# Substitutions in an antibody Fv against a SnoaL-like protein

The target was a SnoaL-like domain-containing protein from Pseudomonadota, possibly a single domain of it: MGTPQKGRVAARDHVIKVFVGAVPNLKWEMISKPLVNKDGIAFQWHFSGTNTGAWSAETPATGKPLSFEGVSFVRIHKGKITYQGDYYDALGFNKQLGW

The starting Fv, with heavy (HC) and light (LC) chains each numbered sequentially: VH: QVQLQESGPGLVKPSETLSLTCTVSGGSVSSSDYYWGWIRQPPGKGLEWIGSILGRGLTFYNPSLKSRVTISVDTSKNQFSLKMNSMTAADTAVYYCARGKRPGSFHPGLLASYYFDYWGQGTLVTVSS VL: QSALTQPPSVSGAPGQRVAISCTGSSAINLELAAVHWYQQLPRTAPKLLIYGNDERPSGVPDRFSGSQSGTSASLVITGLQPEDEADYFCQSYDLINNEIVFGTGTKVTVL

The predicted pose of the binder on its target:
Amino acid sequence: MGTPQKGRVAARDHVIKVFVGAVPNLKWEMISKPLVNKDGIAFQWHFSGTNTGAWSAETPATGKPLSFEGVSFVRIHKGKITYQGDYYDALGFNKQLGW
Amino acid sequence: QVQLQESGPGLVKPSETLSLTCTVSGGSVSSSDYYWGWIRQPPGKGLEWIGSILGRGLTFYNPSLKSRVTISVDTSKNQFSLKMNSMTAADTAVYYCARGKRPGSFHPGLLASYYFDYWGQGTLVTVSS
Amino acid sequence: QSALTQPPSVSGAPGQRVAISCTGSSAINLELAAVHWYQQLPRTAPKLLIYGNDERPSGVPDRFSGSQSGTSASLVITGLQPEDEADYFCQSYDLINNEIVFGTGTKVTVL
């Protein structure tokens, strides 16, 4: 069982841009009714797609499919995300890419 | 400078499918920085968001229209498109394409509070027999 | 259907101040989601006027200002000019339904 990936949200916009670049056909779908309160939103999601783009200059595309679930906790203020915690199976993610 | 131009038929028969295309110049339709949206306005009425797309496959749709709307991207032509099935007279409107820009960080599964900084000129679509 | 309510019309003489309200229902929390404003001149596409509650894009005169407090947002036009006669729409975001929502629109008439 993998450990939640809390700290990756602090890298915010550029981490998400890396995923959109690495998995150009990505689908990121809410699979639970979101919980919304005055401070933000929490929701379960499913990520899927094919790793056809490079992750970095040093980490090329694998060509392999990805399919995994996770949970996000997002605090929002004036339309801006002030906190984002994404929690997913990092070991399963790596295994799917052959890492 | 980003420019957007809608193209497609101005007249659609009831029950038929509307197909519109937005050509983007001065920017890339596949950019992870922007959502690309469709908004419509019935004559003399307000604006209604139809849906938006990020990259090639991450779509968000107005829940009231979702069952009959598809938005897609053609990266080779730098275009994004709207397909709307089962058109009725109530769908007569000016259809706009627009670029959505976020005010800060975003989550790709969550349509953050995007605003539309560039709009096409709009194209009137009339649904009439 | 829109859940952001605006007055249907406001009017003022040249040089006066007008204010346009934008009120969210309980389903739309304007404190979480920012409010944006668009000006639509007759027979033209909307143009971004204010974003992020109170930010002006380059080229928008400082006589246009926005604010947000509680369940309401406001667009204020000072020094009203004849060319300000237009429709004005607020826009925000419904977190529950993950959808973009436009306000009902306000026609500004310059007397």

All structures and binding effects here were predicted by computation, and none was measured.

## The heavy-chain loops

Trial 1 made HC L54Y + P103Y + A112L, and predicted affinity improved over the starting design. HC 54 in CDR-H2 and HC 112 in CDR-H3 had lacked steady contacts. Now the tyrosine met target V20 and the leucine met target I76 and I81, while HC Y103 added target G79 to the proline's K80 contact. Covering more nonpolar surface probably helped, and this became the current lead.

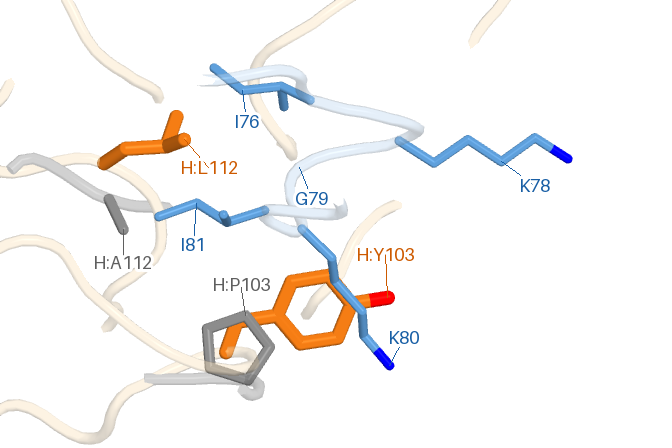
HC P103Y and A112L near target I76, G79, K80 and I81, with old side chains gray, new ones orange and target residues blue. These views use one predicted model apiece and draw its polar contacts as dashes; the text counts only contacts that most of the models share.

With HC P108R + L112E in trial 2, the Fv was predicted to bind far more loosely. No reliable pose emerged. The old side chains had rested on target I16, W28, I76 and I81, so the cost of burying charges there is a plausible cause.

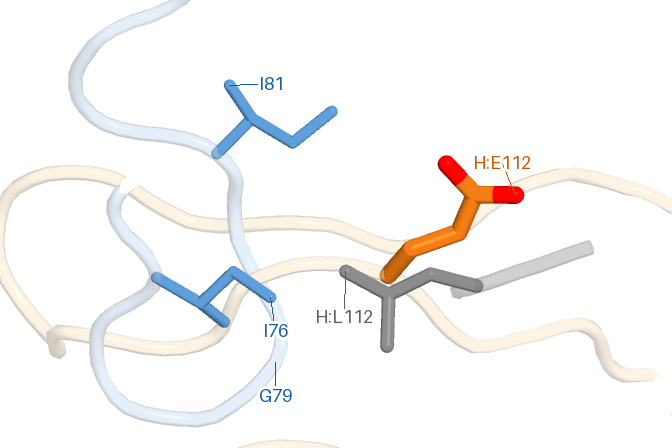
HC L112E, laid onto the earlier design's pose, near target I76, G79 and I81.

Under HC L58N + F106R in trial 3, modelled recognition deteriorated sharply. HC N58 kept target L26 and added K27, but HC R106 left target I16 for D13 without forming a salt bridge. Both substitutions put polar groups where hydrophobic ones had fitted.

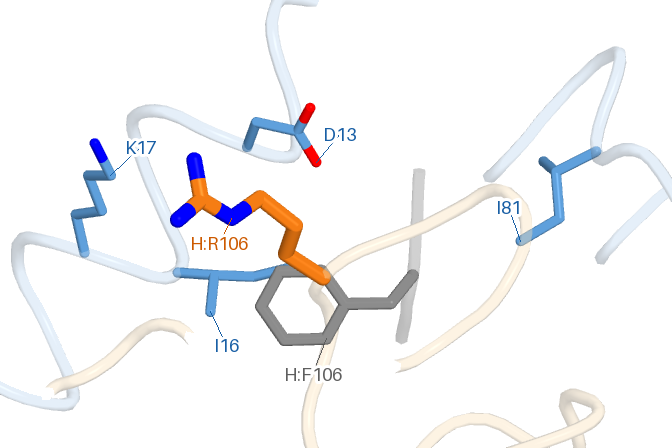
HC F106R near target D13, I16, K17 and I81.

## CDR-L1 and neighbouring loops

Trial 4, LC L32I + A33I, was computed to be unfavorable for binding. LC 32 kept its backbone hydrogen bond to target G79 but traded D39, G40 and I76 for K38, while LC I33 only grazed the surface. Leucine's shape may have suited this site better.

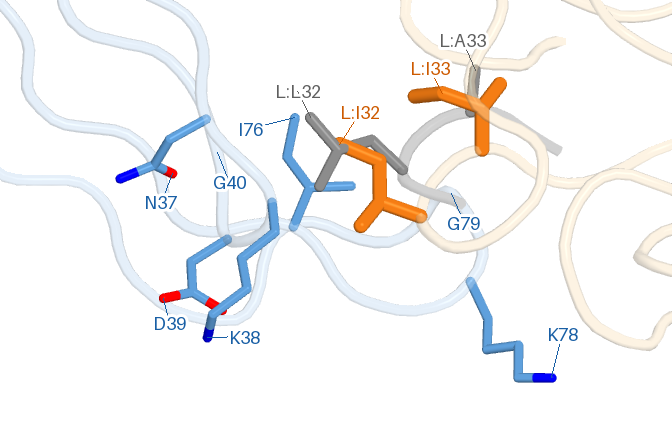
LC L32I and A33I near target K38, D39, G40, I76 and G79.

Trial 5 combined HC S105D with LC L32I + L95K + I96Y, and predicted affinity fell below the current lead's. HC 105 turned its hydrogen bond with target R12 into a salt bridge, and LC Y96 stayed on target V36. However, LC I32 again lost target D39, and LC K95 brought a charge beside hydrophobic target V36 and I41, which may have outweighed the new ion pair.

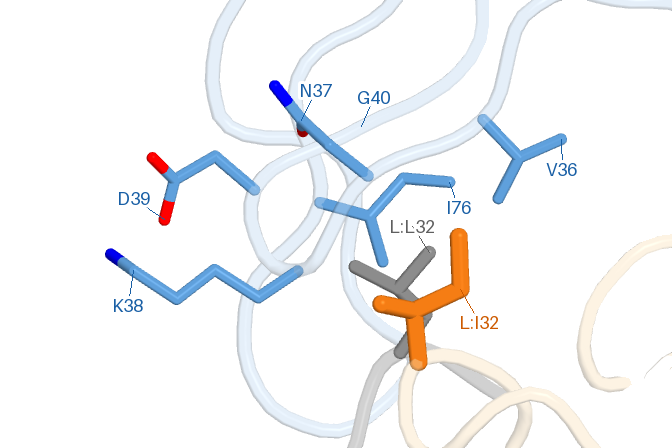
LC L32I near target K38, D39, G40 and I76.

## Around target L26 and W28

With HC G57S + P108I in trial 6, the Fv was expected to bind more tightly. The glycine had hardly met the target, whereas HC S57 hydrogen-bonded to the backbone of target P24 and L26 and lay against N25. HC I108 kept the proline's contacts with target I16 and W28 and also reached L26. Either gain could have helped, and both entered the current lead.

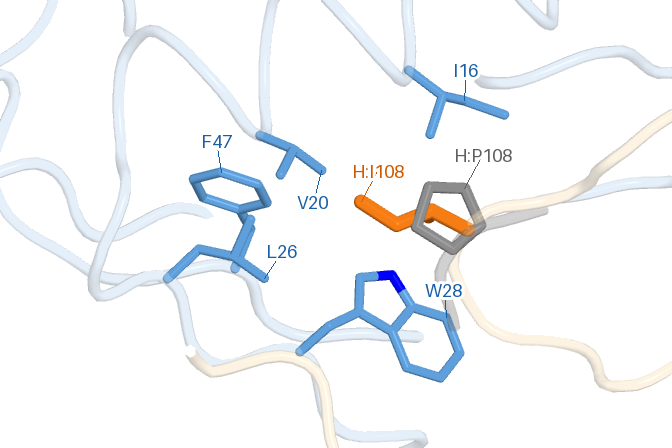
HC P108I near target I16, V20, L26 and W28.

In trial 7, HC R56Y + I108V with LC A34L weakened predicted recognition. HC Y56 settled onto target V20 and P24, and LC L34 onto target G79, where the old residues had made only glancing contact. The shorter HC V108 lost target L26, perhaps a greater cost than those gains.

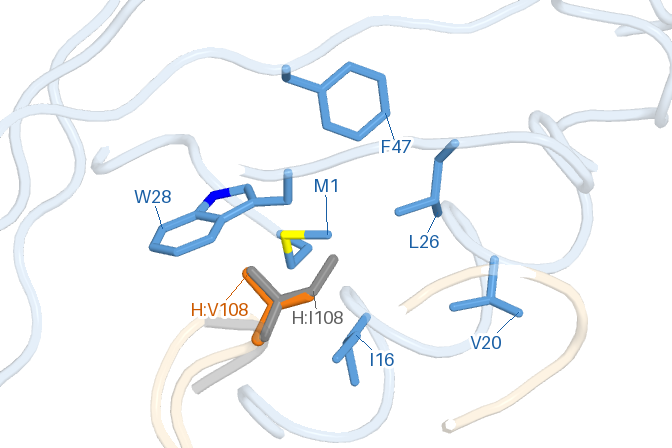
HC I108V near target I16, V20, L26 and W28.

Trial 8, HC I108M + G109I, was unfavorable for modelled binding. HC I109 reached target W28, M30, F43 and W45, where glycine had merely brushed W28. But HC M108 lost target L26, and replacing glycine may have strained the loop.

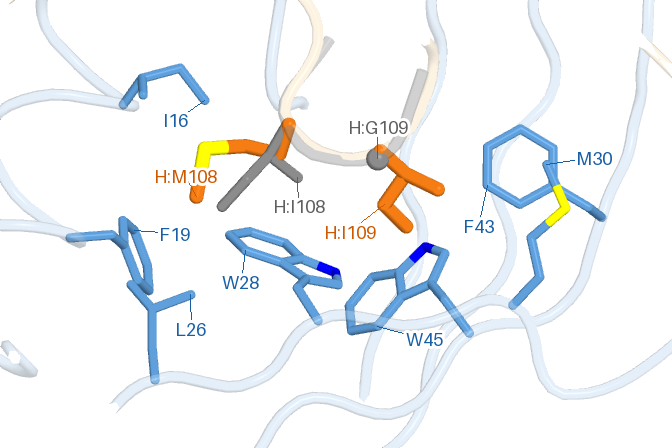
HC I108M and G109I near target I16, L26, W28, M30, F43 and W45.

## The target helix and strands

Trial 9 made HC S32W + F106N with LC L32W, and predicted affinity dropped steeply. HC W32 added target V20 to K17, and LC W32 moved from target K38 and D39 to V36 and I41. HC N106 lost both the packing on target I16 and the backbone hydrogen bond to D13. As in trial 3, losing the phenylalanine was a likely contributor.

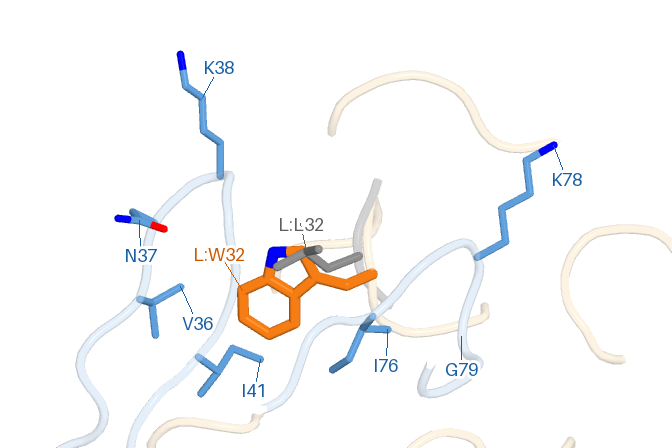
LC L32W near target V36, K38, I41, I76 and G79.

With HC Y103R and LC L95W in trial 10, the Fv was predicted to bind much more loosely. HC R103 gained a hydrogen bond to the backbone of target K78, but set its positive charge beside K80, where the neutral tyrosine had packed. LC W95 kept target I41 and exchanged V36 for I76. Repulsion or excess bulk could have been responsible.

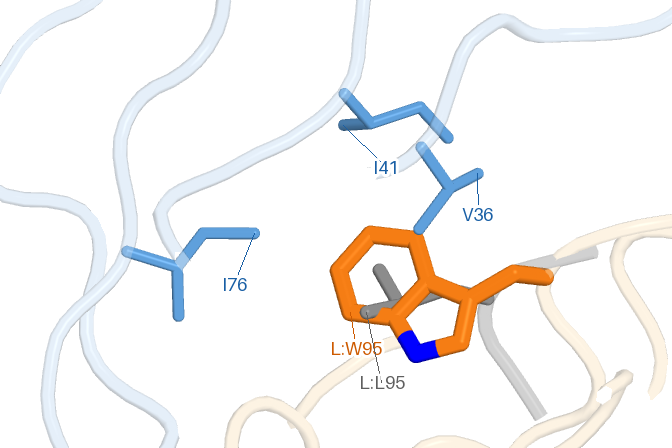
LC L95W near target V36, I41 and I76.

Under HC S32Y + S57P + L58F + S105D in trial 11, computed recognition deteriorated. HC Y32 stayed on target K17, and HC F58 spread from target L26 to V20 and W28. Proline at HC 57 could not make serine's hydrogen bonds, a plausible cost, and HC D105 left target R12 altogether.

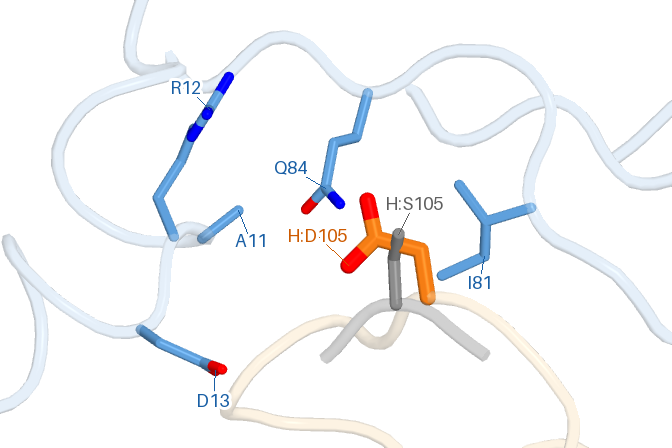
HC S105D near target R12, D13, I81 and Q84.

Trial 12, HC I108D with LC L32M, was predicted to be unfavorable for binding. HC D108 hydrogen-bonded to target S72 and Q84, but abandoned I16 and L26 and approached the like-charged D86, probably a poor exchange. LC M32 gained target V36 and G40 while losing D39.

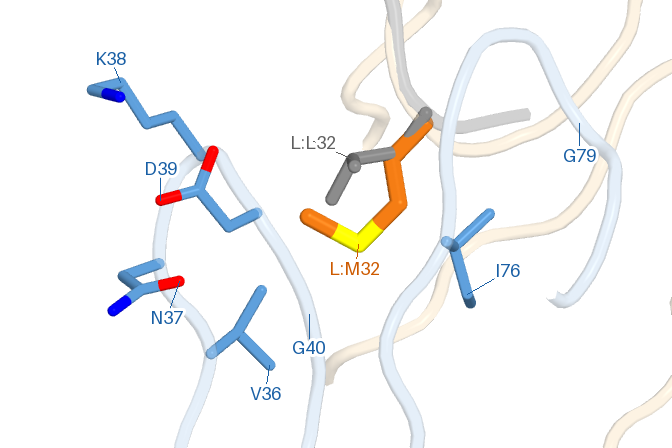
LC L32M near target V36, K38, D39, G40 and I76.

## Across both chains

Trial 13 joined HC S57A + L110V with LC A33P + I96V, and predicted affinity fell far below the current lead's. HC A57 lost serine's hydrogen bonds. HC V110 stayed on target F43, LC P33 remained marginal, and LC V96 packed more closely on target V36. The pose also shifted, and HC Y103, H107 and I108 lost target K80, F43 and W28 respectively, so no single cause could be separated.

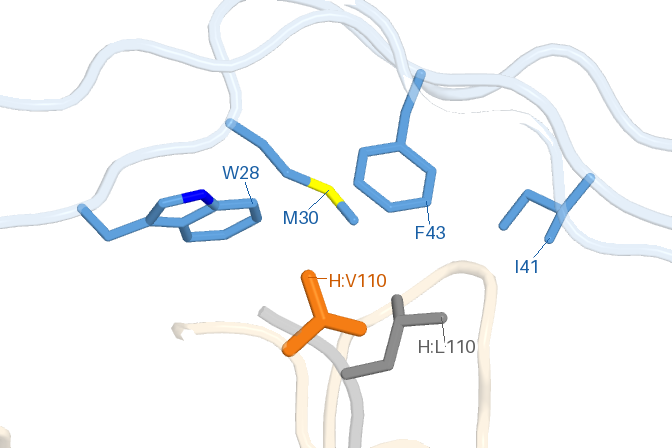
HC L110V near target W28, M30, I41 and F43.

With LC L32Y + L95I in trial 14, the Fv was expected to bind more loosely. LC Y32 hydrogen-bonded to the backbone of target N37 but gave up K38 and D39, and LC I95 kept target I41 but lost V36. The two leucines apparently fitted this edge better.

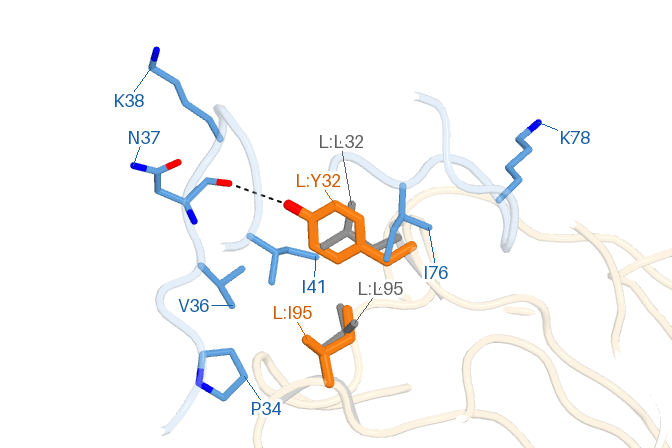
LC L32Y and L95I near target V36, N37, K38, I41 and I76.

In trial 15, HC S105D + H107L + I108V greatly weakened modelled recognition. HC D105 formed a salt bridge with target R12, but HC V108 again lost target L26. HC L107 still touched target F43 and Q84, yet lacked histidine's hydrogen bonds to S72 and D86. Leaving those polar groups without their partner was probably costly.

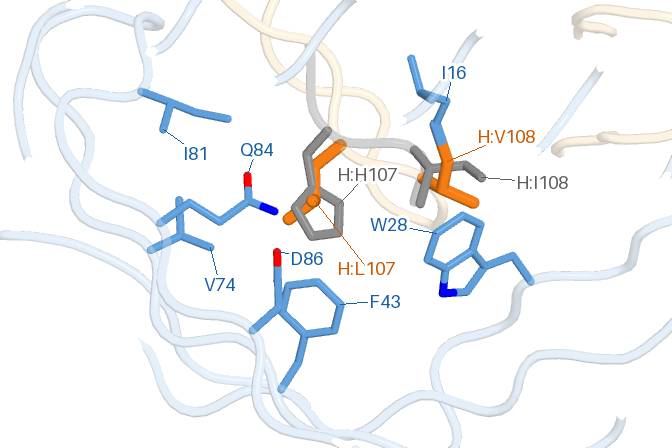
HC H107L and I108V near target I16, W28, F43, Q84 and D86.

Trial 16, HC S32L + Y35L + S113G with LC A33V, was computed to be favorable for binding and became the current lead. HC L32 added target V20 to serine's K17 contact, and LC L95 and I96 gained packing on target I76 and V36 respectively. HC 35 remained without steady contact, LC 33 still only skimmed target G79, and HC G113 lost serine's hydrogen bond to G79. The contacts explained this only partly, since tryptophan at HC 32 had also reached V20 in trial 9.

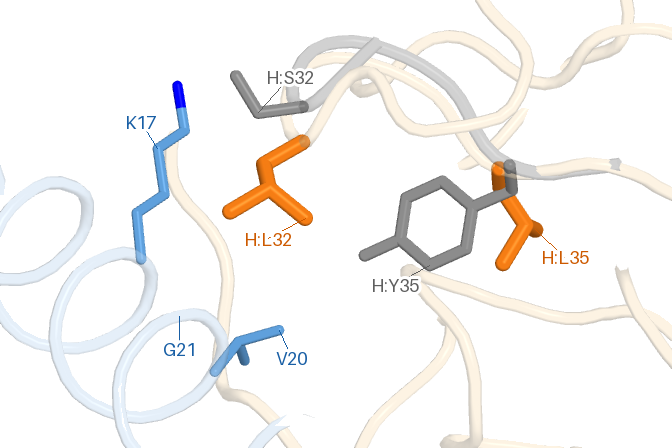
HC S32L and Y35L near target K17, V20 and G21.

## What the target wants from a binder

The best design carried the substitutions of trials 1, 6 and 16, and was predicted to bind far better than the start, with a confidently modelled interface: VH: QVQLQESGPGLVKPSETLSLTCTVSGGSVSSLDYLWGWIRQPPGKGLEWIGSIYGRSLTFYNPSLKSRVTISVDTSKNQFSLKMNSMTAADTAVYYCARGKRYGSFHIGLLLGYYFDYWGQGTLVTVSS VL: QSALTQPPSVSGAPGQRVAISCTGSSAINLELVAVHWYQQLPRTAPKLLIYGNDERPSGVPDRFSGSQSGTSASLVITGLQPEDEADYFCQSYDLINNEIVFGTGTKVTVL

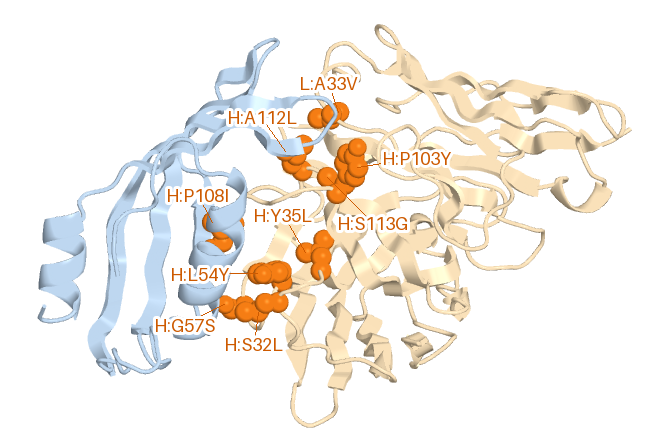
The whole final complex, target pale blue and binder pale orange, with side chains that differ from the start as orange spheres.

Every trial changed several residues, so individual preferences remain inferences. The predictions favored a largely hydrophobic CDR-H3: HC F106 on target I16, HC I108 spanning target I16, V20, L26 and W28, HC L110 on target F43, and HC L112 on target I76 and I81. Around it they favored HC L32 and Y54 on target V20, neutral HC Y103 on target K80, and leucines at LC 32 and 95 along the target's V36 to I41 stretch. Every replacement of LC L32 lost target D39.

The favored polar contacts were HC H107 with target S72 and D86, and HC S57 with the backbone of target P24 and L26. The salt bridges from HC D33 to target K17 and HC R102 to target D13 were present in both the starting and final designs, but neither residue was varied.

The predictions argued against charged or polar side chains on the hydrophobic patches, like charges beside target K80 or D86, and giving up the HC 57 or 107 hydrogen bonds. Added contacts, even a salt bridge to target R12, did not rescue designs that sacrificed the existing fit.